# Fitting a minibinder to NAD(P)H-dependent oxidoreductase subunit E

A surface that mixes oily side chains with charged ones asks two things of a binder: cover the hydrophobic parts, and leave the neighboring charges with either water or a suitable partner. This site on NAD(P)H-dependent oxidoreductase subunit E from Eubacteriales posed that problem, with leucine, methionine and valine lying among glutamates and lysines on a mostly helical surface.

The target sequence, possibly one domain of the protein: MKRLQVQVCACNKCIMMGAMEIMENIESLKKLKVQLRLQTQIDLIMDKKICGDLSDDAAPVVIINDEVIEQATPEIVMEKIVKLTQRK

The starting 72-residue minibinder, which met the target through its first two helices: QNSASIRALREFVRILRRMVRRAKRSGSPKRKRAAARALRQIISQYAEAAESPEEEEALEELEELLRFLMSP

Here is the predicted structure of the unmutated complex.
Amino acid sequence: MKRLQVQVCACNKCIMMGAMEIMENIESLKKLKVQLRLQTQIDLIMDKKICGDLSDDAAPVVIINDEVIEQATPEIVMEKIVKLTQRK
Amino acid sequence: QNSASIRALREFVRILRRMVRRAKRSGSPKRKRAAARALRQIISQYAEAAESPEEEEALEELEELLRFLMSP
């Protein structure tokens, strides 16, 4: 079973640049997988410090396990999550 | 299967519809390609799991979204 940690930065700049939409999309996918009993574990974390030392130009920042995604968009994040949670 | 599953499914389809519309309107080939790849994988994964009429309808809606995304 694969666990996937997804961290979405909740700082003001990341929220302004679309982090809330990204979070909403992930929440919807997570809820669906639970309701369909698809054995996927998505741990979703929002924290204002996820950006760390990255510049404002990096916003919005999403970290999927060890991969830092700068200037994240809902589509790129969704693609990566779906790919990482697919069955082999 | 139950009403909670159906509600989660409808919300997810609504979320995907919004995402696809924004990707197409963005004019960004990168965003469009990511949306298309996500849709294809979602359709493939849920086609294997679909058991109810509501799930089959959702798959048809997702296929229509993919065609819309890829149209001129």

All structures and binding effects here were computed, not measured. Each mutant was built from and compared with the incumbent, the best design so far.

## Gln1→Asn, Gln41→Met, Ile42→Val

Under Gln1→Asn, Gln41→Met and Ile42→Val, predicted affinity held steady. On the binder's second helix, Gln41 had rested against target Lys83, and methionine extended that reach to Glu79, Val82 and Gln86. Binder Val42 still met target Val82, but binder Gln45 lost its hydrogen bond to that residue's backbone, perhaps offsetting any benefit. The terminal asparagine made no lasting contact. The starting design remained the incumbent.

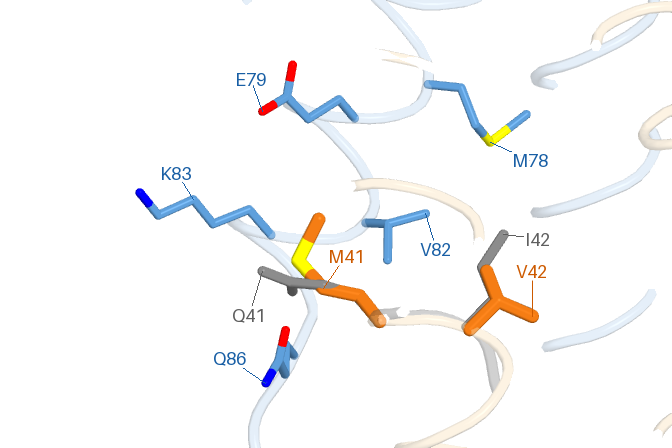
Gln41→Met and Ile42→Val, with old side chains gray and new ones orange, beside target Glu79, Val82, Lys83 and Gln86 in blue. Only one of the repeated predictions is pictured each time, with dashes for its possible hydrogen bonds; the description keeps to bonds found in a majority of the models.

## Phe12→Leu, Ile15→Leu, Gln41→Ile

The Phe12→Leu, Ile15→Leu, Gln41→Ile mutant lost predicted affinity. On the binder's first helix, Phe12 had covered target Ser28, Leu29 and Leu32 while its backbone hydrogen-bonded to Ser28. The smaller leucine kept only Leu32. Binder Leu15 added target Leu29 and Met78, and binder Ile41 added target Val82, but these apparently could not make up for the missing ring.

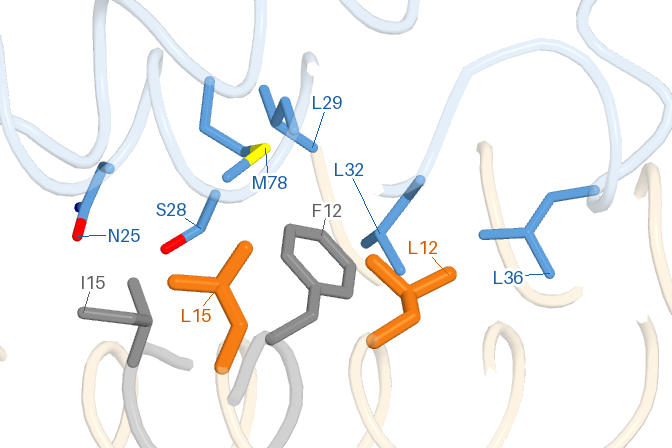
Phe12→Leu and Ile15→Leu near target Ser28, Leu29, Leu32 and Met78.

## Leu9→Phe, Phe12→His, Ile15→Leu

Carrying Leu9→Phe, Phe12→His and Ile15→Leu, the binder formed a weaker modelled interaction than the incumbent did. Histidine kept the old ring's partners and added a hydrogen bond to target Ser28. Binder Phe9 reached target Leu36, while binder Leu15 traded target Ser28 for Glu24. These contacts did not readily explain the decline, though a polar ring may suit a leucine-lined surface less well.

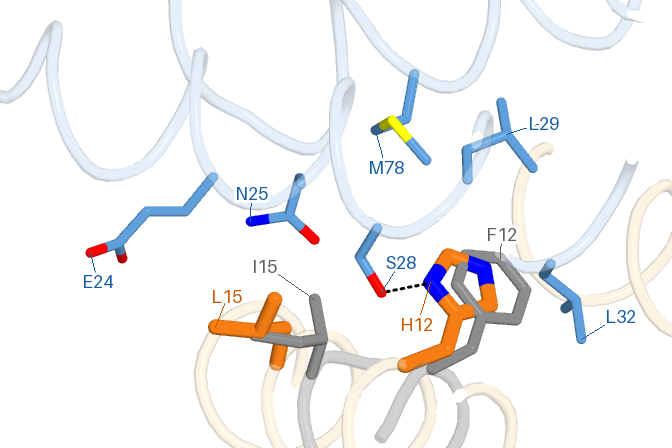
Phe12→His and Ile15→Leu with target Glu24, Asn25, Ser28, Leu29 and Leu32.

## Leu9→Met, Ala23→Arg, Tyr46→Ile

I'd call Leu9→Met, Ala23→Arg and Tyr46→Ile a heavy loser for predicted binding. Binder Arg23 gained a salt bridge to target Glu75, and binder Met9 reached target Leu36. Meanwhile, isoleucine at binder position 46 exchanged target Leu38 for Leu32, and binder Met19 left target Pro74. Losing an aromatic ring or crowding position 23 could each have been responsible.

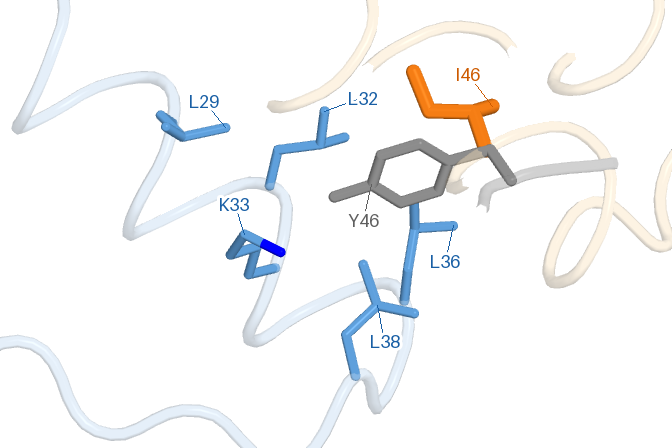
Tyr46→Ile among target Leu32, Leu36 and Leu38.

## Phe12→Asp, Lys30→Arg, Ala35→Ile

What Phe12→Asp, Lys30→Arg and Ala35→Ile did to predicted binding was reduce it sharply. The binder shifted, its new aspartate abandoning target Ser28 and Leu29 to hydrogen-bond with the backbone of Lys33 and Val34. A carboxylate is costly to bury among leucines, which may explain the move. Binder Arg30 found the backbone of target Gln71, and binder Ile35 reached target Met78, without rescuing the mutant.

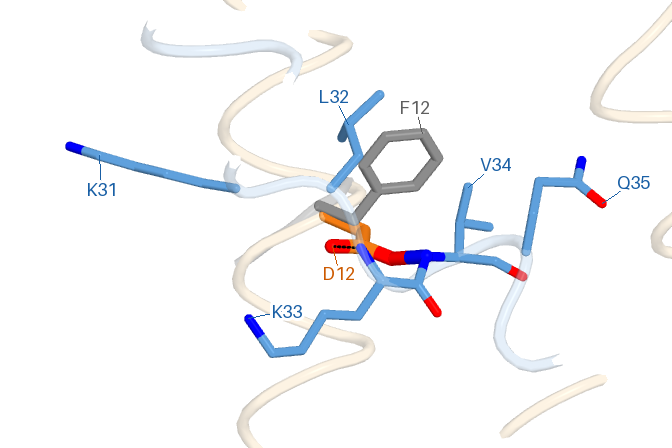
Phe12→Asp near target Leu32, Lys33 and Val34, with the old binder laid onto the new pose.

## Ala4→Tyr, Phe12→Leu, Gln41→Leu, Tyr46→Trp

Under Ala4→Tyr, Phe12→Leu, Gln41→Leu and Tyr46→Trp, computed affinity dropped steeply. Binder Leu12 again held only target Leu32, and the bulky tryptophan lost the tyrosine's grip on target Leu36 and Leu38. Thinner hydrophobic contact on both helices probably outweighed what binder Tyr4 gained at target Gln35 and binder Leu41 at target Val82.

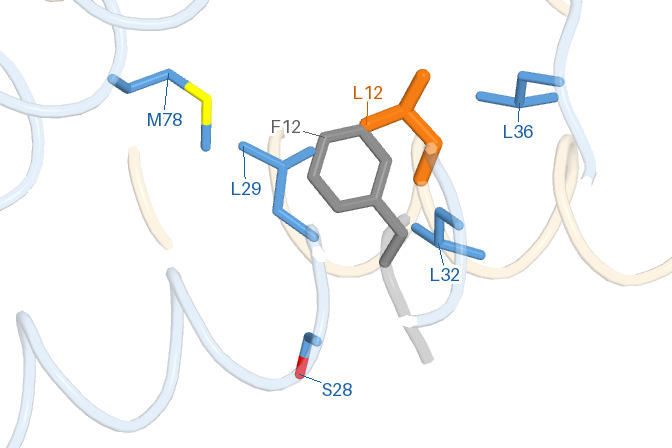
Phe12→Leu facing target Ser28, Leu29 and Leu32.

## Gln41→Met, Gln45→Asn, Tyr46→Phe

The Gln41→Met, Gln45→Asn, Tyr46→Phe mutant gained predicted affinity and became the incumbent. The flexible methionine spread across target Glu79, Val82, Lys83 and Gln86. The shorter asparagine gave up the hydrogen bond to target Val82, and phenylalanine stayed against target Leu36, though not Leu38, with no hydroxyl to accommodate. Binder Met41 had already appeared in a neutral mutant, so the credit belonged to the combination. All three substitutions were carried forward.

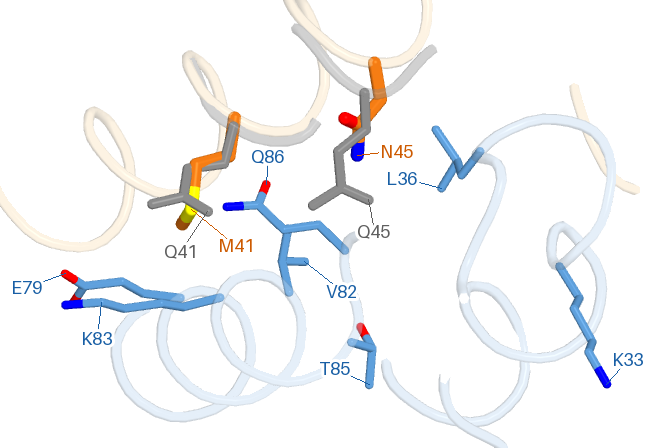
Gln41→Met and Gln45→Asn with target Leu36, Glu79, Val82, Lys83 and Gln86.

## Ser5→Thr, Ala8→Asp, Ala47→Gly

Carrying Ser5→Thr, Ala8→Asp and Ala47→Gly, the binder roughly matched the new incumbent in predicted binding. Threonine dropped the serine's hydrogen bond to target Gln35, aspartate lay against target Lys31 as alanine had, and binder position 47 stayed clear of the target. Placing an acid beside the lysine produced no salt bridge, and none of these substitutions was kept.

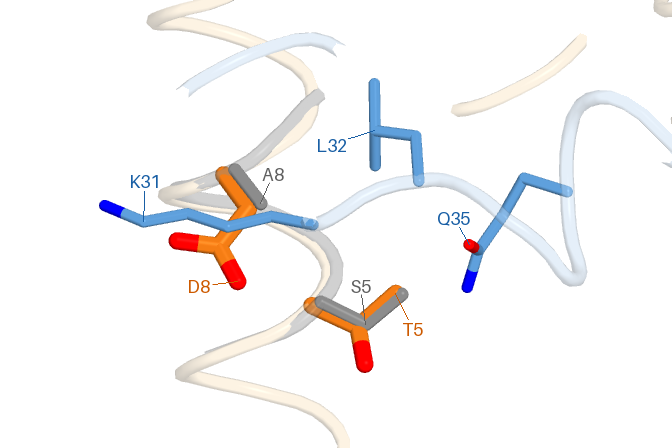
Ala8→Asp and Ser5→Thr beside target Lys31, Leu32 and Gln35.

## Ser5→Leu, Arg37→Lys, Ala38→Asn

I'd call Ser5→Leu, Arg37→Lys and Ala38→Asn a major loser for modelled binding. Lysine preserved the salt bridge to target Glu79, while leucine touched target Gln35 without a hydrogen bond. Asparagine bonded to the backbone of target Glu75 and Glu79, but binder Ile42 came away from target Val82. Burying a polar amide beside target Met78 may have cost more than those new bonds repaid.

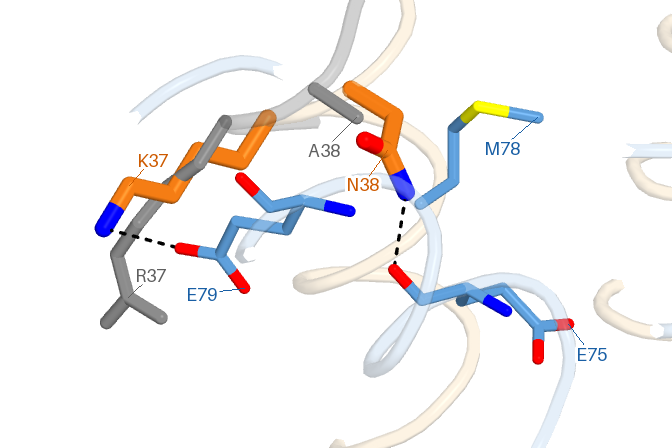
Ala38→Asn and Arg37→Lys opposite target Glu75, Met78 and Glu79.

## Ser5→Phe, Leu9→Phe, Phe12→Met, Ala23→Trp

What Ser5→Phe, Leu9→Phe, Phe12→Met and Ala23→Trp did to expected binding was weaken it greatly. Binder Met12 retained target Leu32 and Leu36 but lost Ser28 and Leu29, and binder Phe9 slipped off target Leu32. The new rings at positions 5 and 23 merely met the existing target partners, Gln35 and Glu75. Extra bulk along the first helix seemed a poor replacement for fit.

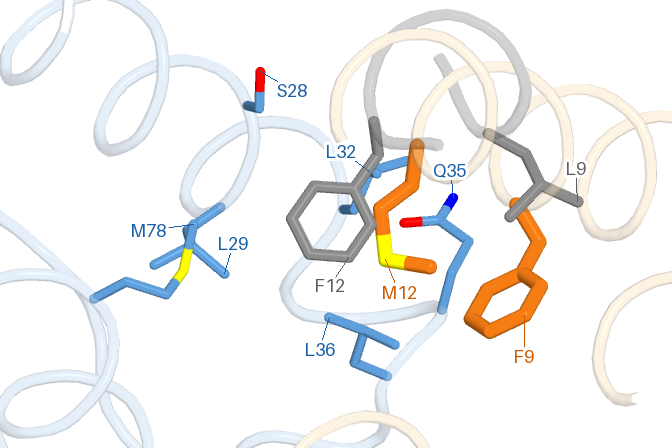
Phe12→Met and Leu9→Phe near target Ser28, Leu29, Leu32 and Leu36.

## Ser5→Ala, Ala23→Val, Glu48→Ala

Under Ser5→Ala, Ala23→Val and Glu48→Ala, predicted affinity went down. Removing the serine hydroxyl removed its hydrogen bond to target Gln35, while binder position 48 stayed peripheral. Valine still touched target Glu75, but binder Arg18 lost its links to target Glu21 and Asn25. The branched side chain may have nudged the first helix.

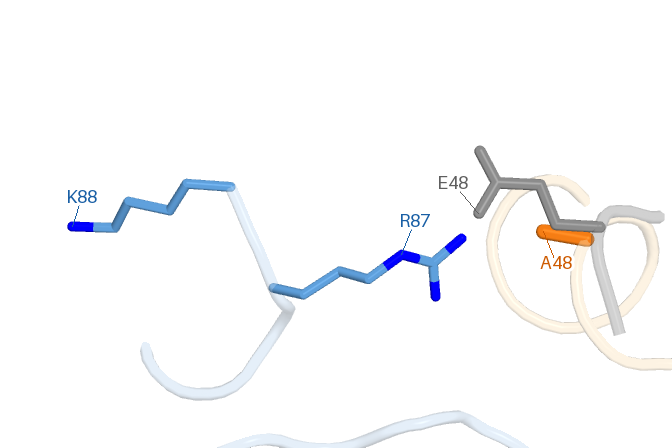
Glu48→Ala near target Arg87 and Lys88.

## Lys30→His, Arg37→His, Glu48→Arg, Ala49→Gln

The Lys30→His, Arg37→His, Glu48→Arg, Ala49→Gln mutant kept about the same predicted affinity, so the incumbent stayed. Binder His30 remained on target Ile76, and binder His37 replaced the salt bridge to target Glu79 with a hydrogen bond. Farther along the second helix, the new arginine only grazed the target, while the glutamine hydrogen-bonded to the target's own Arg37. These polar exchanges may have balanced out.

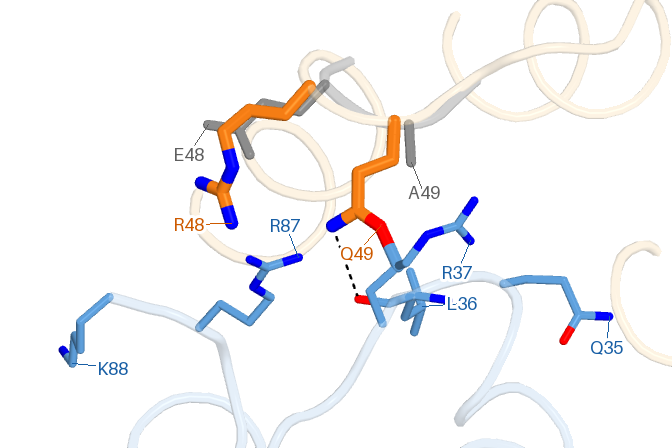
Ala49→Gln and Glu48→Arg with target Gln35, Arg37 and Arg87.

## Arg22→His, Arg37→Tyr, Met41→Val, Ile42→Val

Carrying Arg22→His, Arg37→Tyr, Met41→Val and Ile42→Val, the binder formed a modelled interaction on a par with the incumbent's and was not kept. Histidine hydrogen-bonded to target Glu21 in place of a salt bridge, and both valines reached less than their predecessors. Tyrosine gave up the salt bridge to target Glu79 but lay across Glu79, Val82 and Lys83, plausibly covering ground the methionine had vacated.

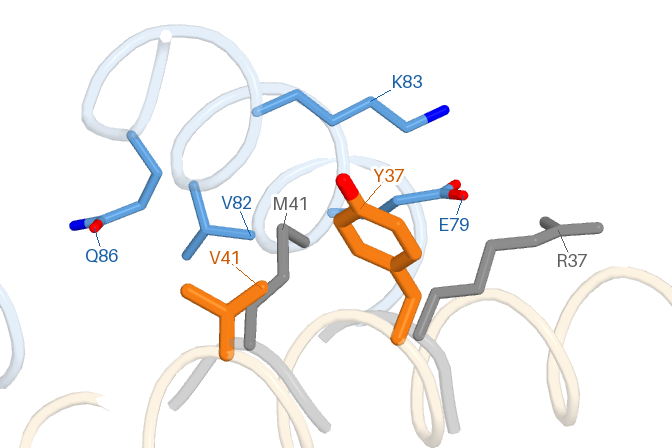
Met41→Val and Arg37→Tyr beside target Glu79, Val82, Lys83 and Gln86.

## Ile15→Leu, Ala35→Gly, Ala38→Leu, Met41→Leu

I'd call Ile15→Leu, Ala35→Gly, Ala38→Leu and Met41→Leu neutral for predicted binding. Binder Leu38 fitted against target Met78 and Glu79 as alanine had, and binder Leu15 added target Glu24. However, glycine nearly lost touch with target Glu75, and binder Leu41 no longer reached target Glu79 or Gln86. Gains and losses seemed to cancel, leaving the incumbent in place.

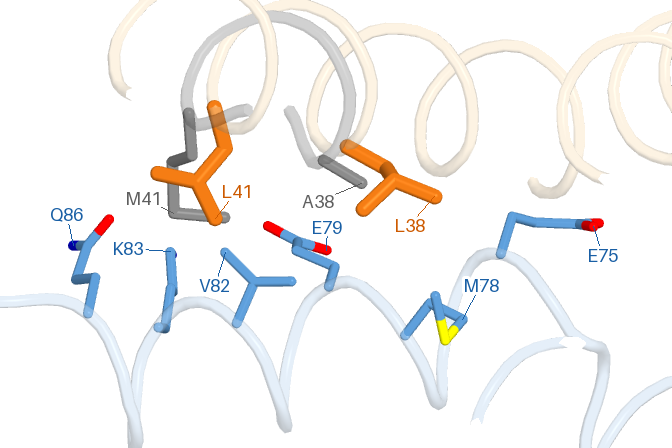
Met41→Leu and Ala38→Leu facing target Met78, Glu79, Val82 and Lys83.

## Ala8→Gly, Ala23→Leu, Ile42→Lys

What Ala8→Gly, Ala23→Leu and Ile42→Lys did to computed binding was cut it severely. No reliable bound arrangement emerged, so any explanation was tentative. Lysine put a charge where isoleucine had met the hydrophobic target Val82. Glycine may also have loosened the first helix opposite target Lys31, and leucine may have crowded target Glu75.

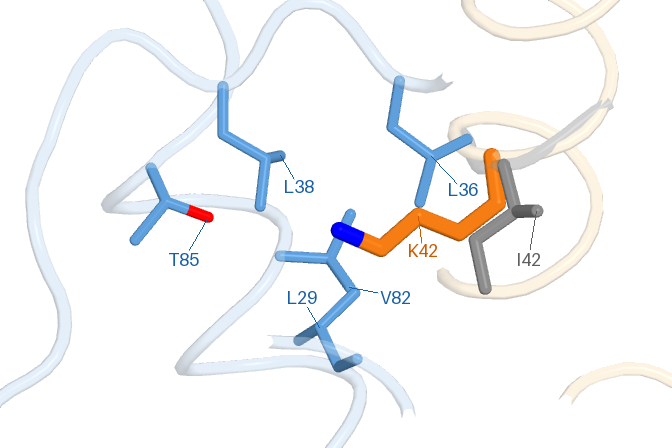
Ile42→Lys near target Leu36, Leu38 and Val82, with the mutant laid onto the earlier design's pose.

## Arg31→Lys, Arg37→Leu, Phe46→His, Ala49→Pro

Under Arg31→Lys, Arg37→Leu, Phe46→His and Ala49→Pro, predicted affinity plunged, and the binder could not be placed with confidence. The arginines had formed salt bridges to target Glu75 and Glu79, and the phenylalanine had covered target Leu36. Disturbing those contacts could have been enough, and proline, which lacks a backbone hydrogen-bond donor, may also have distorted the second helix.

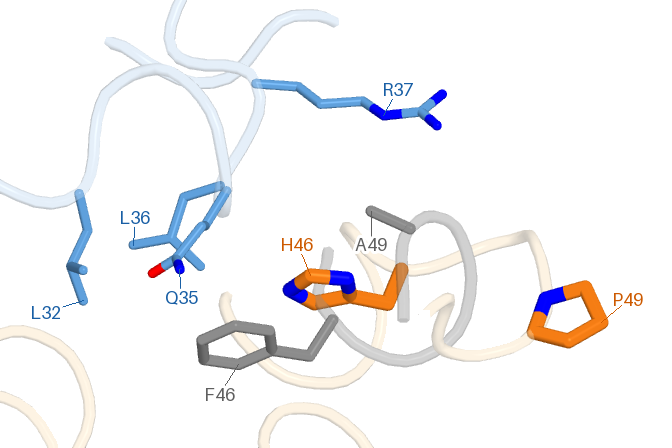
Phe46→His and Ala49→Pro near target Leu36 and Arg37, with the mutant overlaid on the earlier design's pose.

## Ser5→Thr, Ala36→Thr, Ala38→Leu, Ala49→Val

The Ser5→Thr, Ala36→Thr, Ala38→Leu, Ala49→Val mutant gained predicted affinity, and all four substitutions passed into the new incumbent. Leucine extended beyond target Met78 and Glu79 to Val82, and valine touched target Gln35 as well as Arg37. Binder Thr5 leaned on target Gln35, while binder Thr36 made no lasting contact. Fuller packing along the second helix was a plausible cause, but Thr5 and Leu38 had each appeared in a neutral mutant, so context probably mattered.

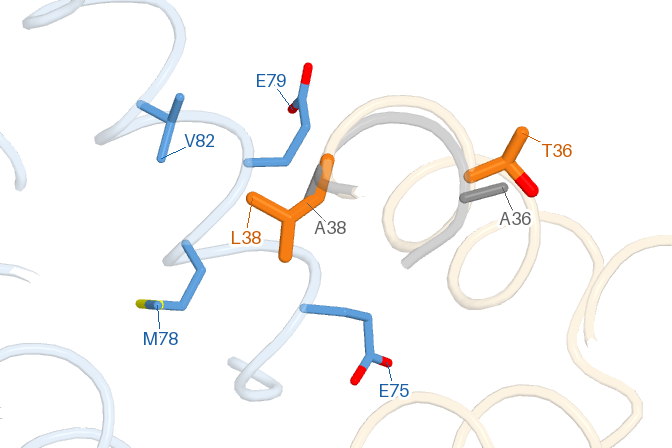
Ala38→Leu and Ala36→Thr with target Glu75, Met78, Glu79 and Val82.

## Ala8→Val, Phe12→Trp, Arg37→Tyr, Met41→Asp

Carrying Ala8→Val, Phe12→Trp, Arg37→Tyr and Met41→Asp, the binder formed a far weaker predicted interaction than the incumbent did. Valine added target Leu32 and Gln35, and tryptophan traded target Leu36 for Met78. Aspartate kept only target Val82 from the methionine's broad footprint. It also brought negative charge near target Glu79 just as tyrosine removed the salt bridge there, probably an unfavorable pairing.

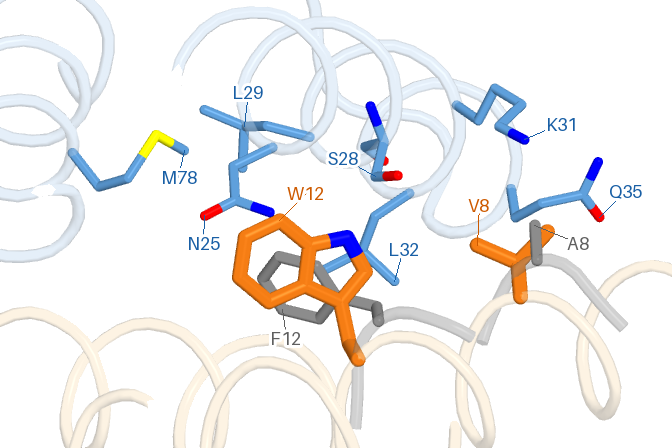
Phe12→Trp and Ala8→Val among target Ser28, Leu29, Lys31, Leu32 and Met78.

## Ala8→Gly, Phe12→Leu, Ala23→Tyr, Arg31→Glu

I'd call Ala8→Gly, Phe12→Leu, Ala23→Tyr and Arg31→Glu a big loser for predicted binding. The modelled complex was too uncertain to reveal new contacts. Binder Arg31 had paired with target Glu75, so reversing its charge likely introduced repulsion. The lost ring at position 12, added bulk at 23 and flexible glycine at 8 could all have contributed.

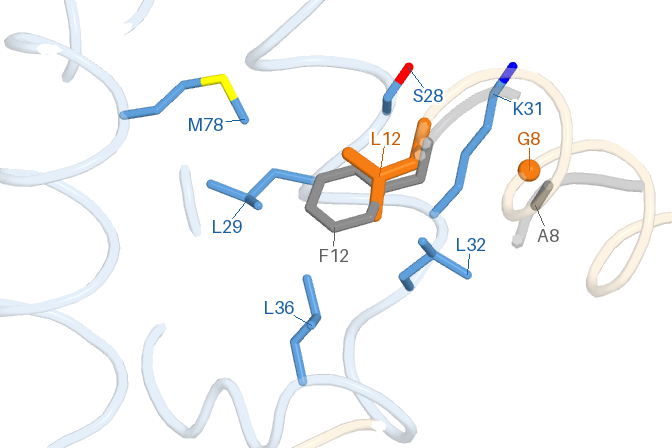
Phe12→Leu and Ala8→Gly near target Ser28, Leu29, Lys31 and Leu32, with the mutant placed in the earlier design's pose.

## The final design and what this target wants

The best design combined Gln41→Met, Gln45→Asn and Tyr46→Phe with Ser5→Thr, Ala36→Thr, Ala38→Leu and Ala49→Val. It was predicted to bind better than the starting design, with a confidently modelled interface.

Its sequence: QNSATIRALREFVRILRRMVRRAKRSGSPKRKRAATRLLRMIISNFAEVAESPEEEEALEELEELLRFLMSP

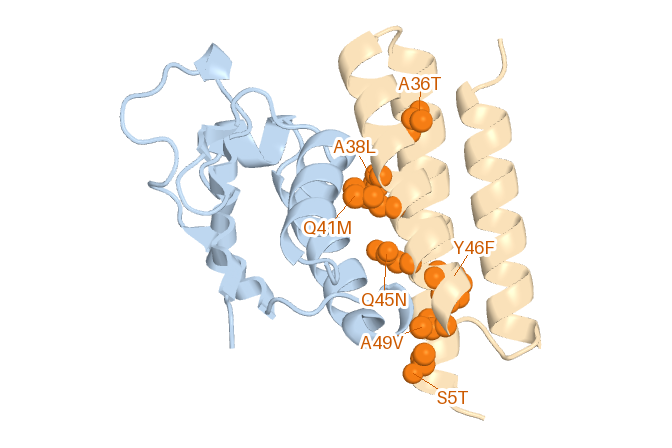
The final complex, with the target pale blue, the binder pale orange and side chains that differ from the start as orange spheres.

On the binder's first helix, the predictions favored phenylalanine at position 12, against target Ser28, Leu29, Leu32 and Leu36. Every mutant with leucine, histidine, aspartate, methionine or tryptophan there fared worse, as did every mutant that enlarged binder Ala23 beside target Glu75. None of these substitutions was tested alone, so both lessons rested on recurring patterns.

On the second helix, they favored hydrophobic side chains: leucine at 38 against target Met78 and Val82, methionine at 41 across target Glu79, Val82, Lys83 and Gln86, and phenylalanine at 46 and valine at 49 near target Gln35. Binder Asn45 supplied hydrogen bonds to target Gln86 and the backbone of Leu36.

Around that packing, the favored design paired opposite charges: binder Glu11 with target Lys31, binder Arg18 and Arg22 with target Glu21, binder Arg31 with target Glu75, and binder Arg37 with target Glu79. The arginines at 22 and 37 were replaceable in some combinations. The predictions argued against charge at binder positions 12, 41 and 42, a polar amide at 38, an acid at 31 and proline at 49. They favored close hydrophobic packing bordered by complementary charges, and an extra hydrogen bond or salt bridge was no guarantee of improvement.